Interviewer: The target is a bacterial DUF6817 domain-containing protein, with this sequence: MTDPQYKAMTRFLRDIGTESVPHTDTVFLAHLIGVYNDLRDWNASTAVCRAGMFHSIYGTEMFQTFALPLEQRDEVRELIGDHAEFVAWVNCVMDRETFDQQLDASAPYSIRNRVTGEPIEMDETQFTDLCIVHLCDWLEQLPRLKKWDFRRGPYRKIAERLGGIALSSFDDVYADEPAEPAASA

The starting minibinder is: MDYEGWTDEQILREANRRYLEREAQRAESGEPASPAEPLQEVRDDLADISKRAGTYSEESVMADLNIMMHV

Co-folded model of the target and the binder:
Amino acid sequence: MTDPQYKAMTRFLRDIGTESVPHTDTVFLAHLIGVYNDLRDWNASTAVCRAGMFHSIYGTEMFQTFALPLEQRDEVRELIGDHAEFVAWVNCVMDRETFDQQLDASAPYSIRNRVTGEPIEMDETQFTDLCIVHLCDWLEQLPRLKKWDFRRGPYRKIAERLGGIALSSFDDVYADEPAEPAASA
Amino acid sequence: MDYEGWTDEQILREANRRYLEREAQRAESGEPASPAEPLQEVRDDLADISKRAGTYSEESVMADLNIMMHV
Repeated sequence: MTDPQYKAMTRFLRDIGTESVPHTDTVFLAHLIGVYNDLRDWNASTAVCRAGMFHSIYGTEMFQTFALPLEQRDEVRELIGDHAEFVAWVNCVMDRETFDQQLDASAPYSIRNRVTGEPIEMDETQFTDLCIVHLCDWLEQLPRLKKWDFRRGPYRKIAERLGGIALSSFDDVYADEPAEPAASA
Repeated sequence: MDYEGWTDEQILREANRRYLEREAQRAESGEPASPAEPLQEVRDDLADISKRAGTYSEESVMADLNIMMHV
């Protein structure tokens, strides 16, 4: 509620969606705001909440439908701050296989940038904040998508690594998973 | 046979591989596509791959598309 950049950030994201592909923007913006609000409920820092809202601003490993060009990183940094932009940027450009491998490691962390092939070095704070954003993004969506098995291992490791409200939120969301898979097949 | 029993992650990975291949071909030709064209192509691929995997439903394809777009 006290983030002075909130209106500017939501306007920025709305403008990108409107310019790119009309009629695909409403669910997407609601998701981004949902991640921001969930992270506030987790008592995350303002920077982490902002990173959550912008977690896919440059596209991710899978797909770049509404991606802002990486050449415009300076504009995003001015809007959300350096740390928030760094975390969002890593979430966007990271190779997820190497990210997943780091979940069993200790600082310093090294994650491959899928766009350049170069390593991204991270300290404990940067990696922890990335984990918070990556997990919260998924937990916000999972109840709607119901893809319980997608990356379950990595997401569980993140939740266990973070502990506290992240782990309890993970457990609360997964409590809605149906008890029985389709075994007749 | 190649797709039988694939998980959602495998389905998404193959759809992404096809997407990246098309984007690379577009880059070589210099011919830009509208933002909507890649979305429809990916949706069609998810349907095709999931049908071959034996897991197709409209709900599953849309959930996978949302994973690709939003995760």

Designer: All the structures and binding effects discussed here are computed predictions, and none is a measurement.

Interviewer: The first trial is Y19P, in the binder's first helix, where Tyr19 rests against the target's Phe63. What happens?

Designer: The replacement is predicted to destabilize the complex. Pro19 has no lasting contact with the target, and proline probably disturbs the helix too. The starting design remains the reference, the best so far, on which each trial builds.

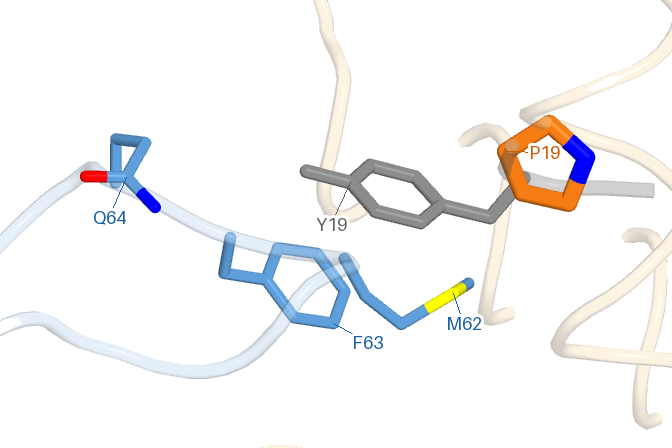
Y19P is shown near target Met62, Phe63 and Gln64, with the old side chain gray, the new one orange and target residues blue. Only one of the repeated predictions is pictured each time, with dashes for its possible hydrogen bonds; the discussion ignores those that don't recur across predictions.

Interviewer: In helix 3, binder Asn66 touches target Leu145. What does N66F do?

Designer: Predicted stability is about the same, so it is not kept. The ring reaches target Val27, His31 and Gln141 as well as Leu145, but those added contacts bring no clear benefit.

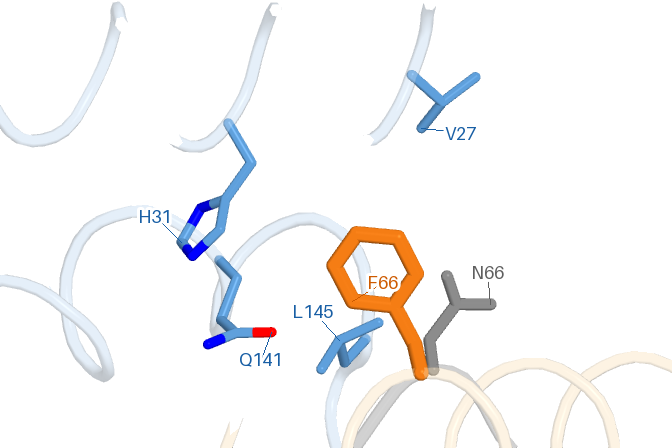
N66F is shown with target Val27, His31, Gln141 and Leu145.

Interviewer: Further along, binder His70 lies against target Phe28, His31 and Gln141, and its backbone hydrogen-bonds to His55. How does H70E fare?

Designer: It is predicted to leave stability essentially unchanged, and His70 stays. Glutamate keeps those neighbors and a hydrogen bond to His55. It also sits near the target's negatively charged Asp137, which may offset any gain.

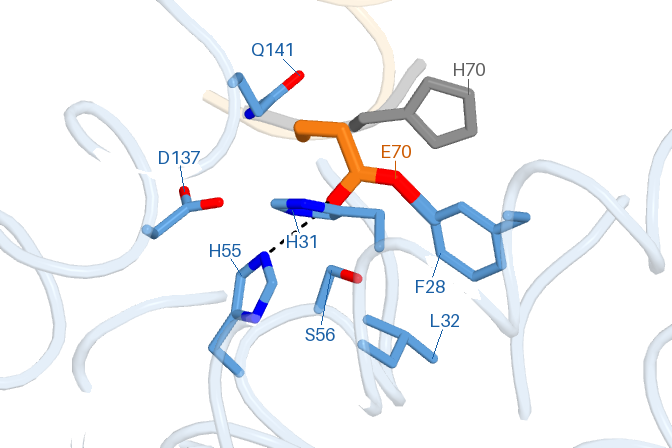
H70E is shown with target Phe28, His31, His55, Asp137 and Gln141.

Interviewer: What about N16H? In helix 1, Asn16 touches target Met62 and hydrogen-bonds to the backbone of Glu61.

Designer: No real change in stability is predicted, so the reference stands. Histidine makes both of the same interactions, which may explain the tie, although some new contacts appear elsewhere.

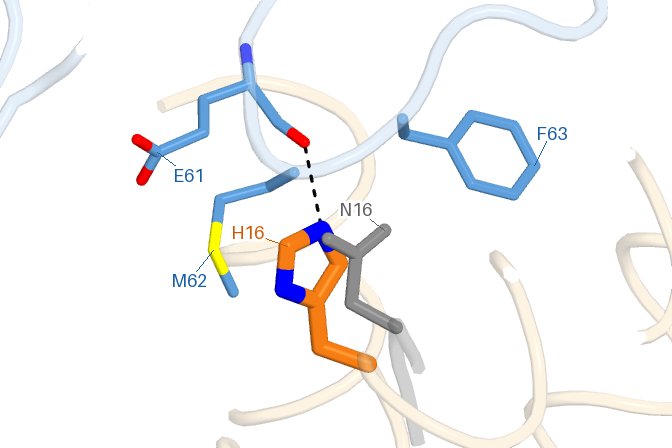
N16H is shown beside target Glu61, Met62 and Phe63.

Interviewer: H70F returns to the binder histidine beside target Phe28, His31 and Gln141. What is the result?

Designer: This is predicted to stabilize the complex, and it becomes the reference. Phe70 keeps the backbone bond to target His55 and settles among target Val27, Phe28, His31 and Phe66. That largely hydrophobic patch probably suits a nonpolar ring better than histidine or glutamate. Binder Tyr19, Leu39 and Met69 also gain contacts.

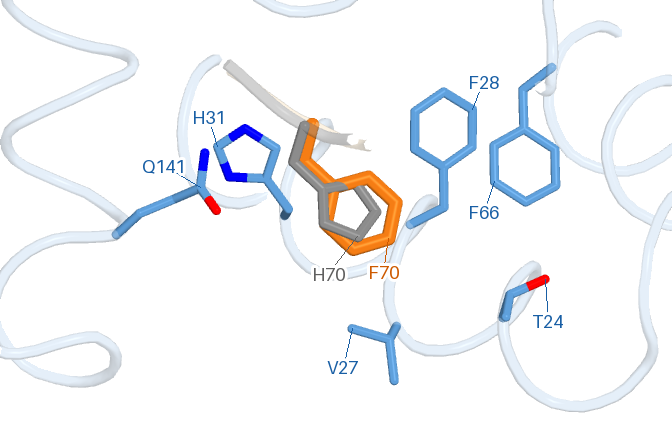
H70F is shown among target Val27, Phe28, His31 and Phe66.

Interviewer: Next come R22K, A27E, M62L and D64L together. Of the old binder residues, only Asp64 in helix 3 steadily engages the target, through a salt bridge to Lys147. What follows?

Designer: The complex is predicted to be about as stable as before, and none is kept. Leu64 lies against Lys147, while the other three stay out of steady contact. Packing along the lysine's hydrocarbon stem may make up for the salt bridge.

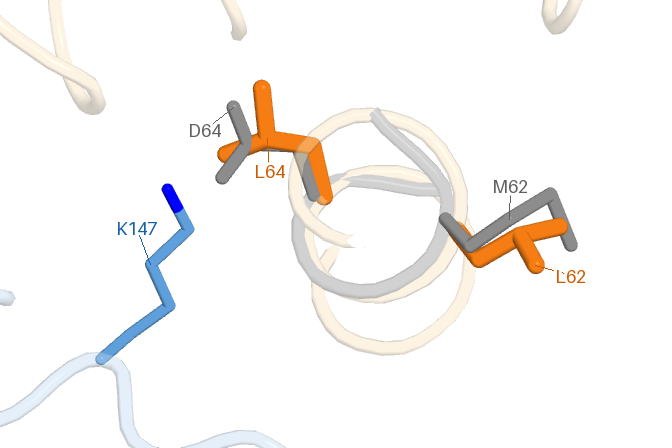
D64L and M62L are shown with target Lys147.

Interviewer: Binder Asn16 now hydrogen-bonds to the backbones of target Glu61 and Met62. What does N16K bring?

Designer: Little difference in predicted stability, so Asn16 stays. Lys16 forms a salt bridge with Glu61, but the binder shifts and its Arg13 loses a bridge to that same glutamate. One charge pair seems to substitute for another.

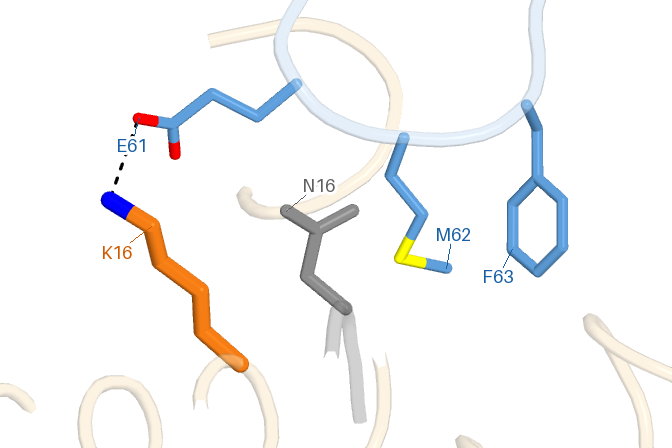
N16K is shown near target Glu61, Met62 and Phe63.

Interviewer: Consider E9A, N16Y, A36F and D64E. Binder Glu9 touches target Phe150, Asn16 meets target Glu61 and Met62, Ala36 grazes target Val21, and Asp64 pairs with target Lys147. How does the set do?

Designer: It is predicted to destabilize the complex greatly and is dropped. No reliable binding arrangement emerges. Larger rings at positions 16 and 36 might crowd the interface, but no single replacement can be blamed.

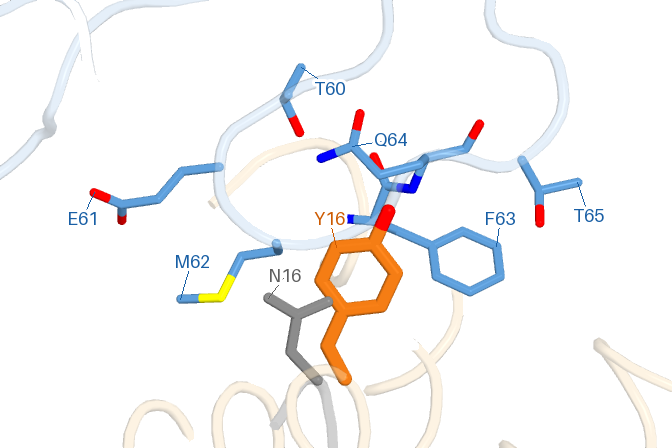
N16Y, laid onto the earlier design's pose, is shown with target Thr60 through Thr65.

Interviewer: In helix 2, binder Val42 sits against target Phe63. What about V42D?

Designer: Strong destabilization is predicted, so valine stays. Asp42 only brushes target Thr65, binder Met68 also loses contact with Phe63, and binder Arg13 loses its salt bridge. A charged group is probably costly where a nonpolar side chain covered an aromatic ring.

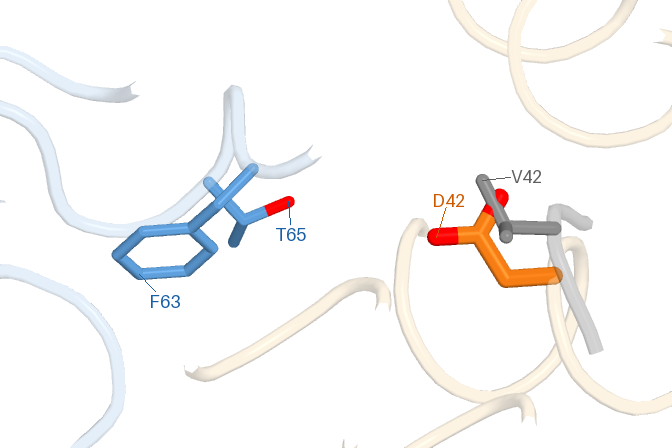
V42D is shown with target Phe63 and Thr65.

Interviewer: And I67D? In helix 3, Ile67 contacts target Trp138, Lys147 and Phe150.

Designer: The replacement is predicted to destabilize the complex severely and is discarded. The binder can no longer be placed with confidence. Although aspartate could in principle pair with lysine, the two aromatic neighbors likely call for a hydrophobic partner.

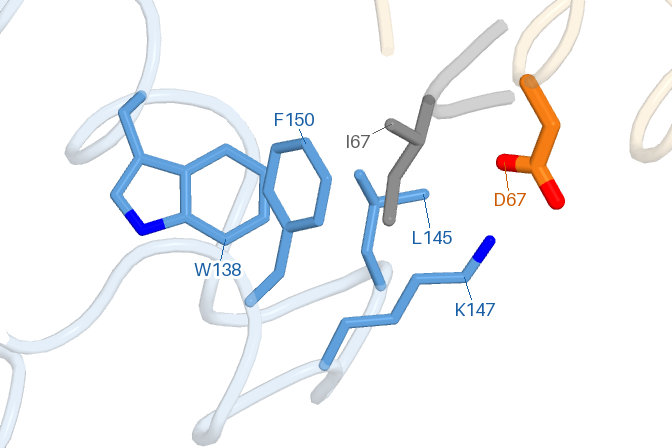
I67D is shown with target Trp138, Leu145, Lys147 and Phe150.

Interviewer: One helical turn earlier, binder Ala63 touches target Leu145 and Lys147. What does A63W do?

Designer: It is predicted to cause a large destabilization, and alanine is retained. There is no trustworthy model of the new contacts. Alanine may let the helix approach closely at a spot with no room for tryptophan.

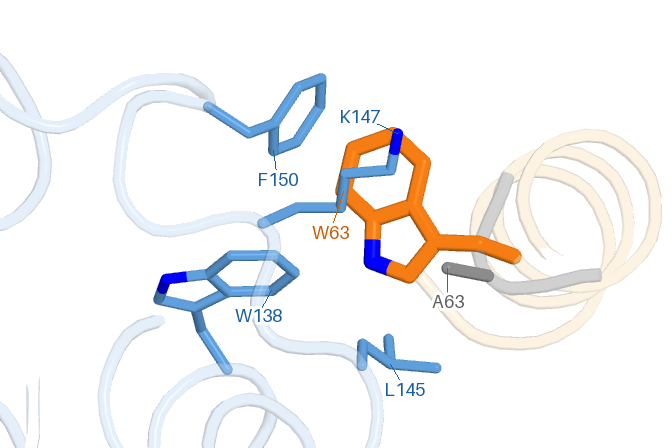
A63W is shown near target Trp138, Leu145, Lys147 and Phe150.

Interviewer: D64P replaces the binder aspartate that pairs with target Lys147. How does it turn out?

Designer: The complex is predicted to be far less stable, with no dependable placement of the binder, so the reference holds. The set containing Leu64 gave up that salt bridge without evident cost. The likelier problem is therefore proline, which lacks the backbone hydrogen needed for bonding within a helix.

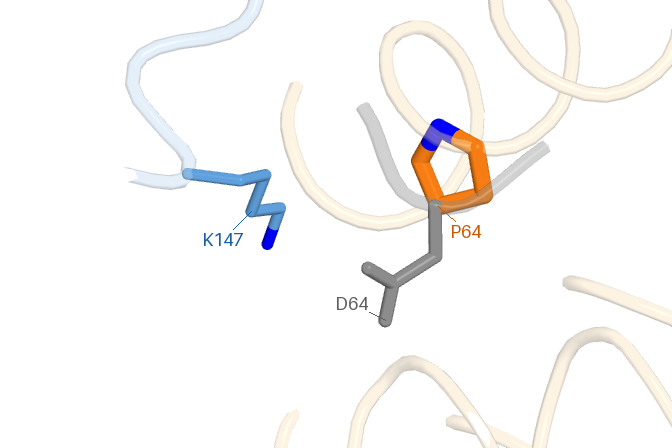
D64P is shown beside target Lys147.

Interviewer: N66F comes up again, now with Phe70 in the binder. Asn66 still touches target Leu145. What happens?

Designer: This time it is predicted to stabilize the complex, and it joins the reference. Binder Phe66 covers target Val27, Phe28 and Leu145. Elsewhere, binder Tyr19 and Pro38 gain contacts with target Thr65, while bonds to target Glu61 are lost. Only H70F separates this from the earlier attempt, so the two rings, a turn apart and both touching Phe28, may work together.

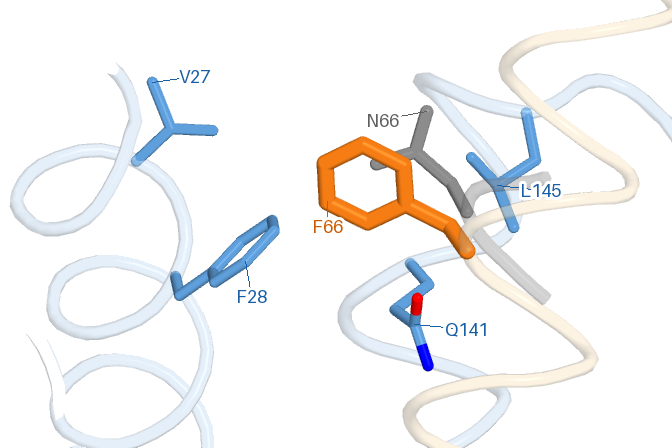
N66F is shown with target Val27, Phe28, Gln141 and Leu145.

Interviewer: F66S puts serine in place of that ring against target Val27, Phe28 and Leu145. With what effect?

Designer: Serine is predicted to destabilize the complex, so the ring stays. Like asparagine, Ser66 touches only Leu145, suggesting that a small polar side chain cannot span this hydrophobic surface.

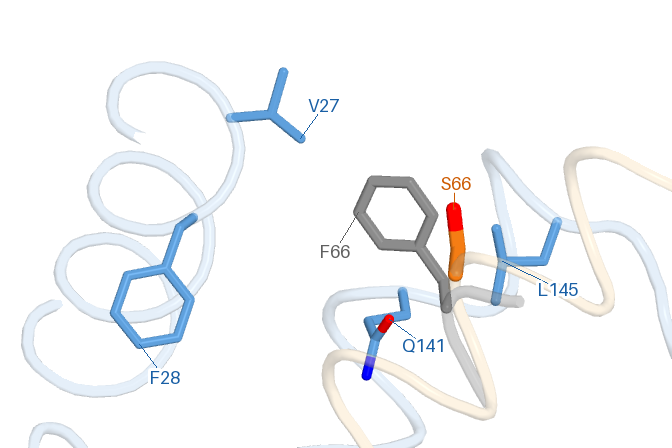
F66S is shown with target Val27, Phe28, Gln141 and Leu145.

Interviewer: What about E9A alone? In helix 1, Glu9 leans on target Phe150.

Designer: It is predicted to be roughly neutral and is not adopted. Ala9 makes no persistent contact with the target, so the glutamate's contact probably contributes little.

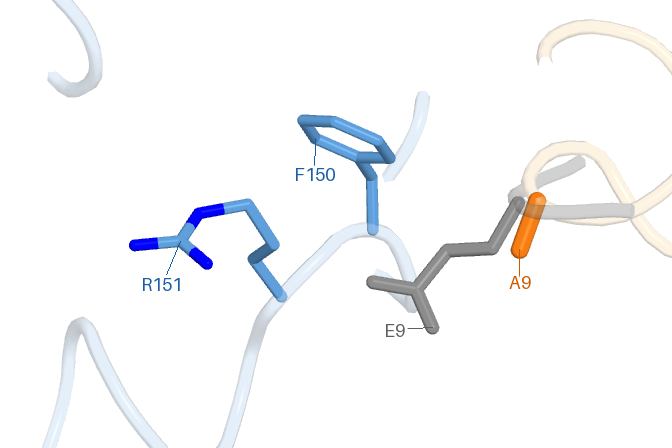
E9A is shown near target Phe150 and Arg151.

Interviewer: Now take N16H, D64A, L65A and F66T. Binder Asn16 meets target Met62, Asp64 pairs with target Lys147, Leu65 has no regular partner, and Phe66 covers target Val27, Phe28 and Leu145. What is the outcome?

Designer: Together they are predicted to destabilize the complex sharply, and none carries forward. His16 touches Met62 and bonds to the backbone of target Glu61, but Ala64 hardly reaches Lys147, and Thr66 retains only Leu145. Lost packing at position 66 would fit the serine result, though the individual effects cannot be separated.

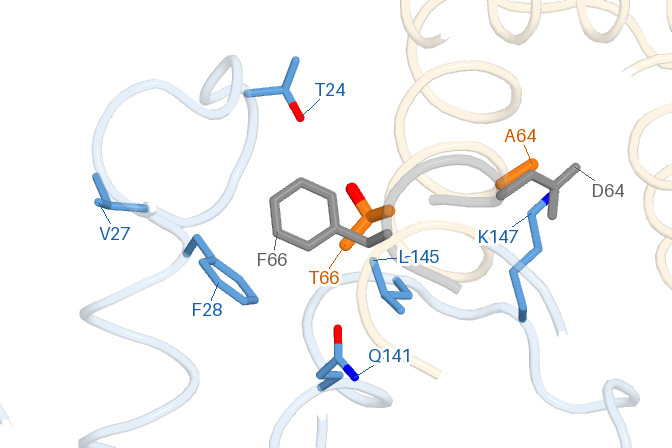
F66T and D64A are shown with target Val27, Phe28, Leu145 and Lys147.

Interviewer: Another set is N16H, A27E, P38T and D64L. Binder Asn16 and Asp64 meet target Met62 and Lys147 respectively, Ala27 has no steady contact, and Pro38 in helix 2 touches target Thr65. How does it fare?

Designer: The set is predicted to stabilize the complex and becomes the reference. His16 touches Met62 and bonds to the backbone of target Glu61, Thr38 rests on Thr65, Leu64 lies along Lys147, and Glu27 finds no target partner. The contacts do not clearly explain the gain. P38T is the only replacement not seen before, but the others appeared in different backgrounds, so it cannot take the credit.

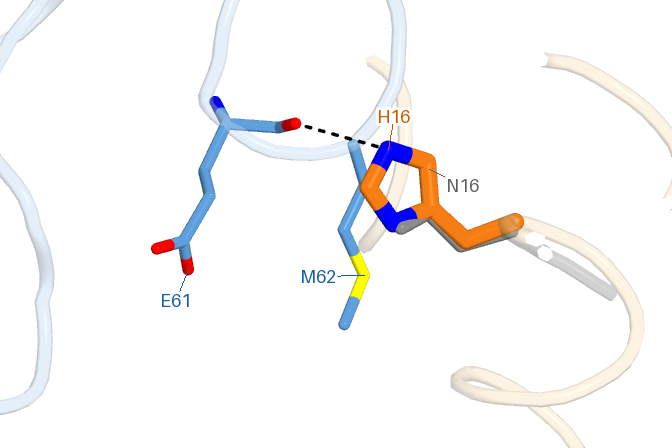
N16H is shown beside target Glu61 and Met62.

Interviewer: Also in helix 2, binder Pro35 touches target Ser20 and Phe66. What does P35S do?

Designer: It is predicted to destabilize the complex, and proline stays. Ser35 has the same partners, so the contacts alone give no explanation. Proline's rigidity or its nonpolar ring may matter here.

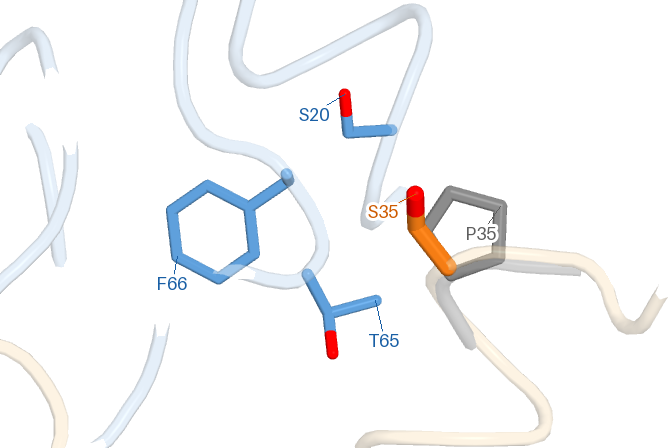
P35S is shown with target Ser20, Thr65 and Phe66.

Interviewer: Which design is best overall?

Designer: The one carrying N16H, A27E, P38T, D64L, N66F and H70F. It has a confidently modelled interface and is predicted to form a far more stable complex than the starting design. Its sequence is: MDYEGWTDEQILREAHRRYLEREAQREESGEPASPAETLQEVRDDLADISKRAGTYSEESVMALLFIMMFV

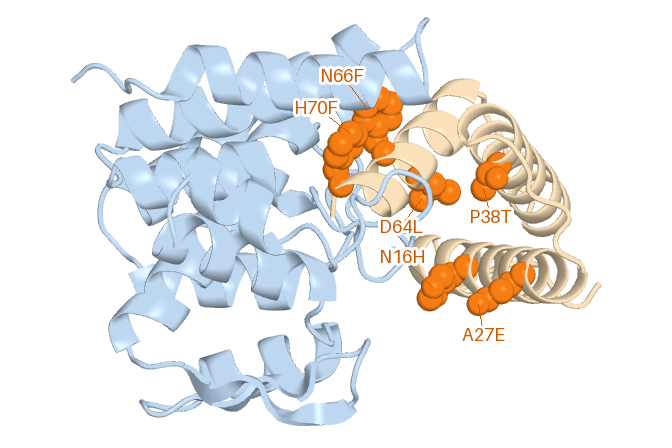
The whole final complex is shown with the target pale blue, the binder pale orange and side chains that differ from the start as orange spheres.

Interviewer: What does this target want from a binder?

Designer: The predictions favor a hydrophobic face on helix 3. That means phenylalanines at both 66 and 70 around target Phe28, a nonpolar residue such as isoleucine at 67 against target Trp138 and Phe150, and a small one at 63. In the model, the backbone of binder residues 70 and 71 also bonds to target His55 and Arg96.

On the other helices, the predictions favor Tyr19 and Val42 against target Phe63, and proline at 35. Binder positions 9 and 16 are more tolerant, and 64 accepts aspartate or leucine beside target Lys147. They disfavor aspartate at 42 or 67, great bulk at 63, small polar residues at 66 once Phe70 is present, and proline within the helices at 19 or 64.